# Side-chain swaps in a nanobody against a MaoC-like protein

The starting design is a 120-residue nanobody modelled against a MaoC-like domain-containing protein from Mycobacteriales. All structures and outcomes here are computed, and none has been confirmed by experiment.

Target: MVTLACVHVEPTVVFAEDLRVGHEYQLGAHTVTEAELLDFARQWDPQGFHVDAEIAAAGAFGGLIASGIHTIAVFQRLAVRDVFDAWSVIAGRRLVEVAFLHPVRPDDTLTGSMVIDDIVFDDRARALVTGTAIMVNQKNRPVLRTVVELFVRSRS

Starting design: QVQLQESGGGLVQAGGSLRLSCAASGSTSNIFRMGWYRQAPGKEREQVAGIDDDGWKSYADSVKGRFTISRDNDTVYLQMNSLKPEDTAVYYCAAYVPIDDTYRYFLEYWGQGTQVTVSS

Numbering is sequential along each chain and follows no antibody scheme. The nanobody sits mostly on loops. Its F32, R33, Y96 and F106 gather around target G59 to G62, while its Y103 lies against target L101 to P103. In CDR2, D52 and D53 form salt bridges with target R105 and R141, respectively.

## 1. D101G

Binder D101, in CDR3, only grazes target F100 and L101. With glycine there, the candidate ranks about the same, and the baseline stays. G101 makes no lasting contact, suggesting that the aspartate contributes little in this pose.

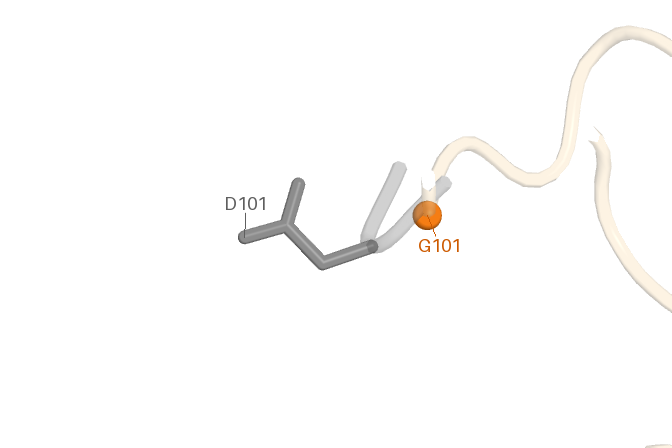
D101G, with the old side chain gray and the new one orange; target residues, blue in close-ups, are too distant to appear. Throughout, dashed lines are the polar contacts of just the one model drawn; the description keeps to bonds found in a majority of the models.

## 2. R104A

Binder R104, also in CDR3, has no stable partner on the target. Alanine is predicted to boost binding, and the swap enters the baseline. A104 has no partner either, but binder D54 gains a hydrogen bond to target N137. Removing a bulky side chain may let the surrounding interface settle.

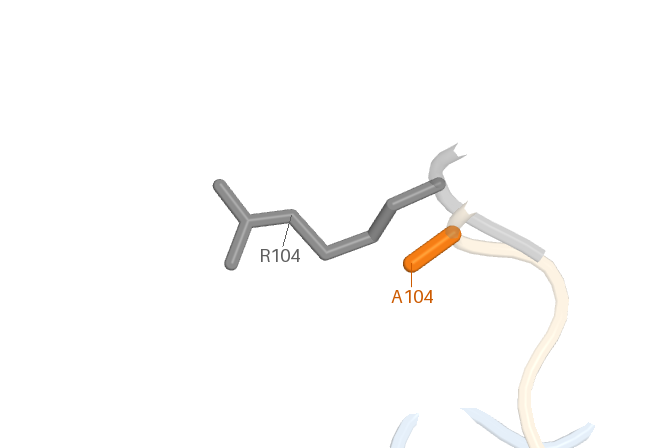
R104A, with no target residue near enough to draw.

## 3. F106Y

In CDR3, F106 rests against target A60 and F61. Predicted affinity rises with tyrosine, which is carried forward. Y106 retains only the F61 contact. Binder D54, D101 and T102 gain contacts with target R141, L101 and A99, respectively, while binder F32 leaves target H102 and P103. The added hydroxyl has no evident partner, so the benefit may come from this rearrangement.

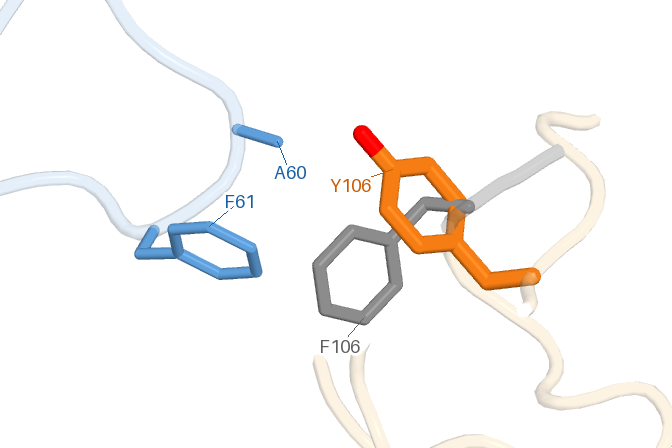
F106Y beside target A60 and F61.

## 4. D54F and D101G

Binder D54 hydrogen-bonds to target N137 and touches K139 and R141, while binder D101 now meets target L101 and forms a salt bridge with R145. The candidate ranks far worse and is dropped. F54 keeps the K139 and R141 contacts but loses the N137 bond, and glycine cannot form the salt bridge. Either loss may matter, since D101G was tested alone before that bridge appeared.

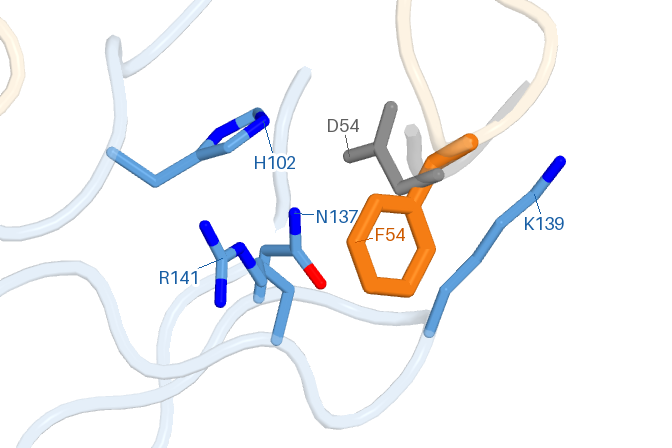
D54F among target H102, N137, K139 and R141.

## 5. A104F

Binder A104 makes no steady contact with the target. Phenylalanine is predicted to diminish binding, so alanine stays. The new ring reaches target F49, F61 and I65, but binder Y106 loses its hold on F61. The added hydrophobic contact may come at the price of crowding a useful neighbour.

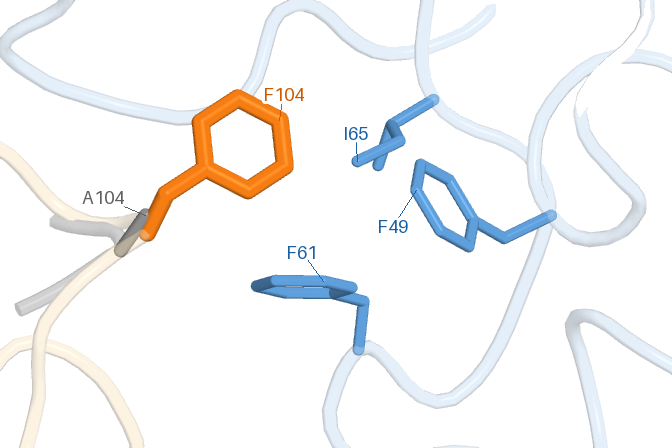
A104F with target F49, F61 and I65.

## 6. D101E

Binder D101 lies against target L101 and pairs with R145. Lengthening it to glutamate leaves predicted affinity about level, and the baseline is unchanged. E101 preserves both interactions but approaches the negative charge of target E97, so the extra reach appears to offer no net benefit.

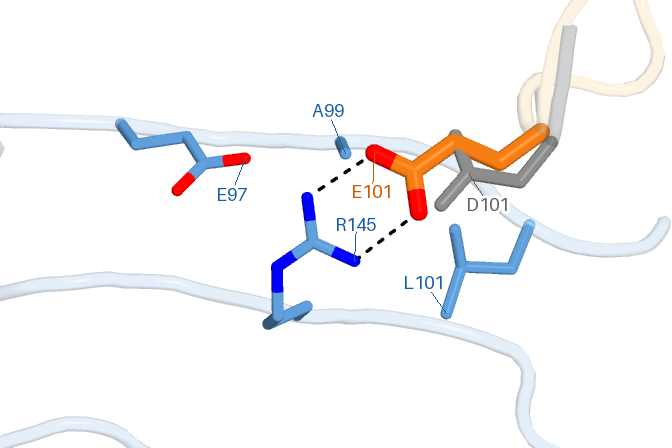
D101E near target E97, A99, L101 and R145.

## 7. D53E and T102L

Binder D53 hydrogen-bonds to target H102 and pairs with R141; binder T102 touches target A99. Predicted affinity falls sharply, and neither swap is kept. Both new residues retain those partners, yet binder D101 loses target L101 and R145, and binder D54 slips off target R141. The larger side chains may displace their neighbours, though their effects cannot be separated.

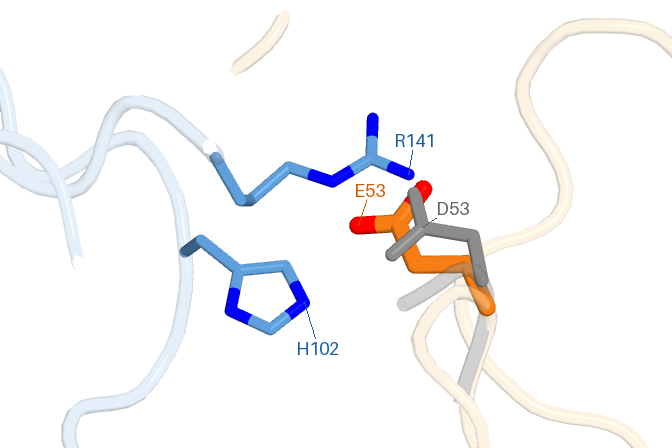
D53E beside target H102 and R141.

## 8. A104R

This swap restores the original arginine in place of binder A104, which has no regular target contact. The candidate ranks worse, and alanine remains. R104 now touches target F100, without a net gain. With both arginine and phenylalanine trailing alanine, bulk looks like the common problem.

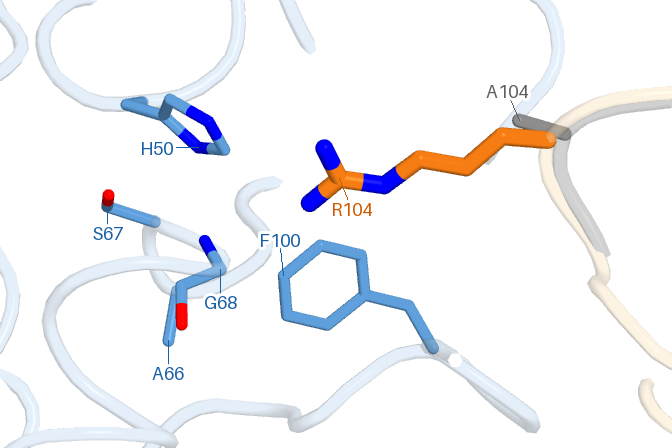
A104R with target H50, A66, S67, G68 and F100.

## 9. D54Y and Y106K

Binder D54 engages target N137, K139 and R141, and binder Y106 leans on target F61. Together the swaps are predicted to diminish binding greatly, and both are discarded. The pose shifts: Y54 hydrogen-bonds to target D108, and K106 merely brushes target A60. Binder F32 and R33 also leave F61, and binder D53 loses its bond to target H102. Weakened packing around F61 is a plausible cause, but neither swap can be singled out.

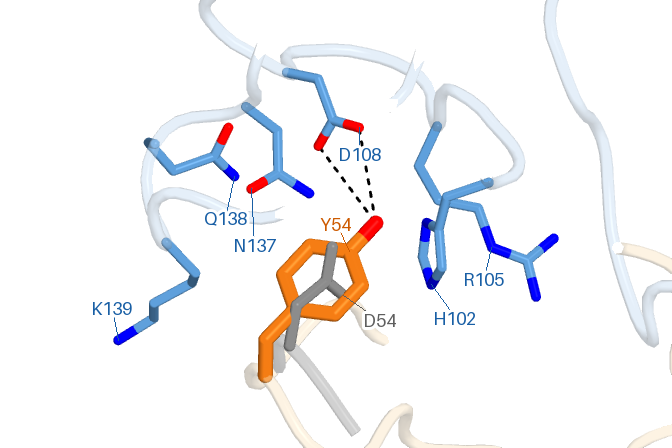
D54Y, with the old binder laid onto the new pose, near target H102, R105, D108, N137 and K139.

## 10. D54Y and D101E

Binder D54 holds the hydrogen bond to target N137, and binder D101 the salt bridge to target R145. This pair ranks worse, leaving the baseline in place. E101 keeps its bridge, while Y54 touches target H102 and K139 without the former hydrogen bonds. Because D101E alone is neutral on this baseline, D54Y is the likely cause. A small acid seems to suit this polar, positively charged patch better than a ring.

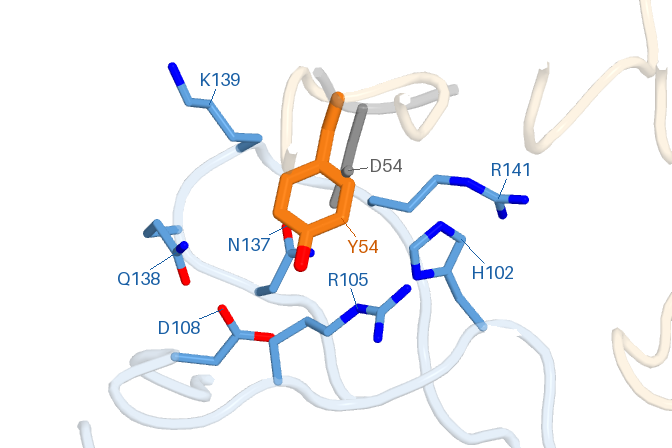
D54Y near target H102, N137, K139 and R141.

## 11. Y103L

Binder Y103, in CDR3, nestles among target F61, I65 and F100 to P103, with a backbone-to-backbone hydrogen bond to F100. Predicted affinity falls with leucine, so tyrosine is retained. L103 keeps the backbone bond but loses packing against I65 and F100, and binder Y106 leaves F61. The aromatic ring probably fills this largely hydrophobic site more completely.

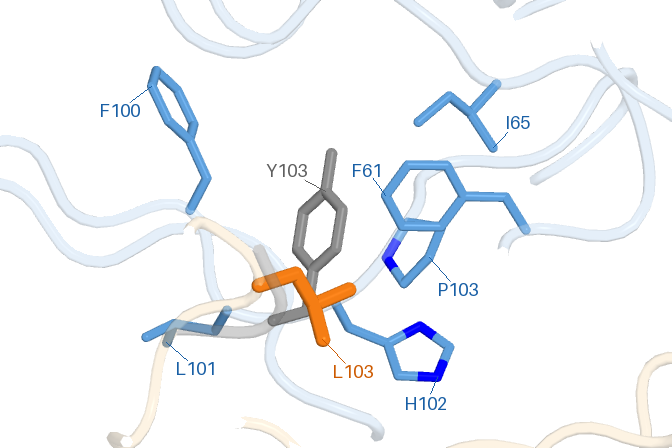
Y103L among target F61, I65 and F100 to P103.

## 12. D53S and Y103A

Binder D53 links target H102 and R141, while binder Y103 spans the site beside target F61. The candidate ranks worse and is set aside. S53 offers R141 a hydrogen bond in place of a salt bridge. A103 keeps the backbone bond but packs only against target H102 and P103. Lost charge pairing and lost packing could both contribute.

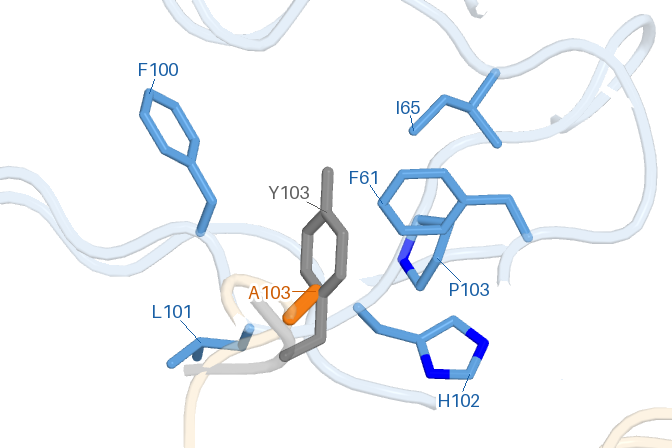
Y103A among target F61, I65 and F100 to P103.

## 13. S58W

Binder S58, in CDR2, touches target G62. Tryptophan makes little difference to predicted binding and is not adopted. W58 reaches target A57, and binder Q47 gains a hydrogen bond to the G62 backbone, but binder F32 and W56 lose target F61 and G62, respectively. The gains and losses may cancel.

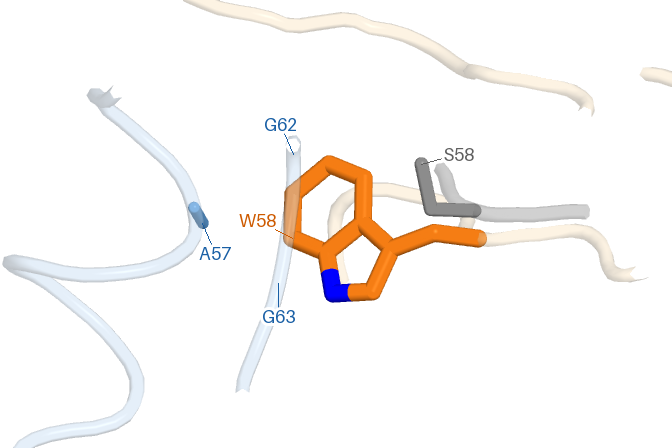
S58W beside target A57, G62 and G63.

## 14. F32M and Y96Q

Binder F32, in CDR1, contacts target F61, and binder Y96, in CDR3, contacts target A60. The pair is predicted to boost binding, and both swaps join the baseline. M32 touches target H102 as well as F61, while Q96 hydrogen-bonds to the A60 backbone. A flexible hydrophobic chain and an amide may fit these loops better than two rings, though neither swap is tested alone.

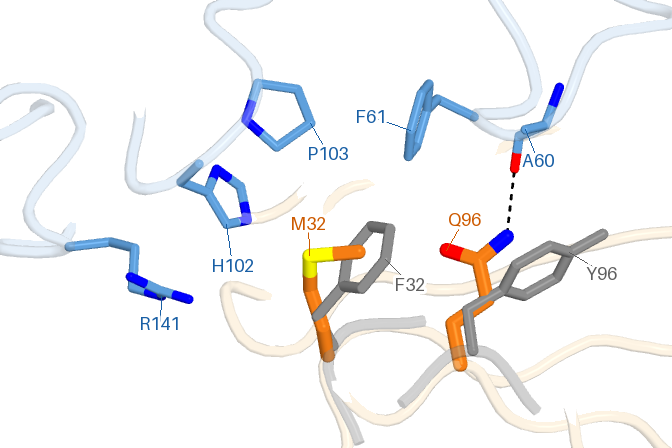
F32M and Y96Q with target A60, F61, H102, P103 and R141.

## 15. R33M and T102F

Binder R33 lies against target F61, near the like charge of target R105. Binder T102 only skims target A99 to L101. Predicted affinity falls steeply, and the baseline stands. M33 still touches F61, and F102 meets target F100. Binder D101 comes near target E97, a possible repulsion, but the contacts do not explain so large a drop.

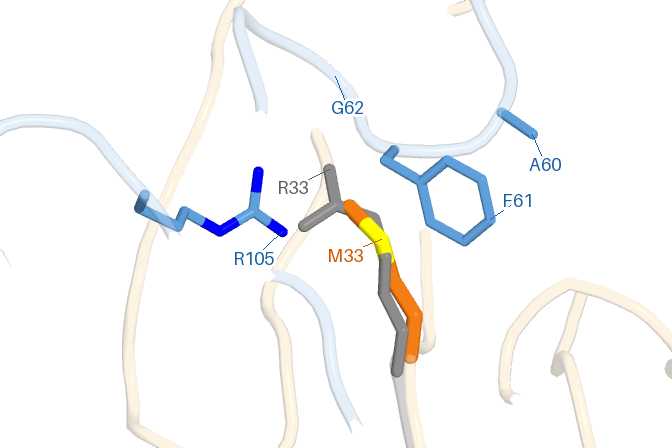
R33M near target A60, F61, G62 and R105.

## The resulting design

The best design carries F32M, Y96Q, R104A and F106Y. It ranks far better than the start, and its interface is predicted with confidence.

Final design: QVQLQESGGGLVQAGGSLRLSCAASGSTSNIMRMGWYRQAPGKEREQVAGIDDDGWKSYADSVKGRFTISRDNDTVYLQMNSLKPEDTAVYYCAAQVPIDDTYAYYLEYWGQGTQVTVSS

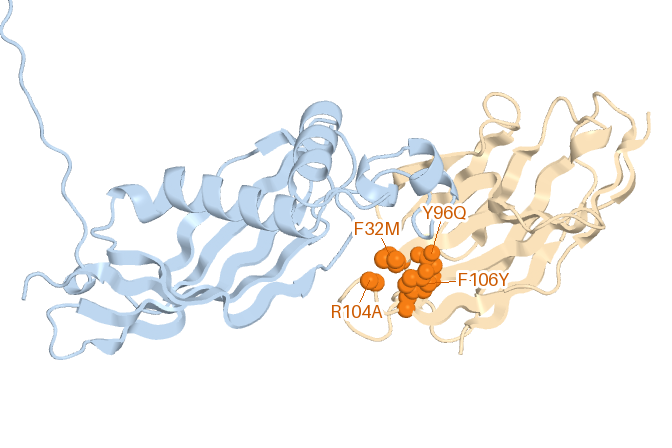
The whole final complex, with the target pale blue, the binder pale orange and the changed side chains as orange spheres.

## What this target wants

The predictions favor a binder that surrounds target F61, here with M32, R33, Y103 and Y106. Tyrosine is preferred over leucine at binder position 103 and over phenylalanine at 106. Methionine at 32 and a hydrogen-bonding glutamine at 96 are favored as a pair, and position 104 does best when small.

They also favor keeping the short acids of CDR2, where binder D52, D53 and D54 meet target R105, R141 and N137, respectively, although D52 is never varied. Binder position 101 accepts either acid opposite target R145, and position 58 tolerates serine or tryptophan.

The models disfavor bulk at binder position 104, a smaller side chain at 103 and, most likely, aromatic rings at 54. Replacing binder R33 or D53, enlarging T102 or placing lysine at 106 also calls for caution, though that evidence comes only from paired swaps. Throughout, a new contact is best judged alongside the contacts its neighbours lose.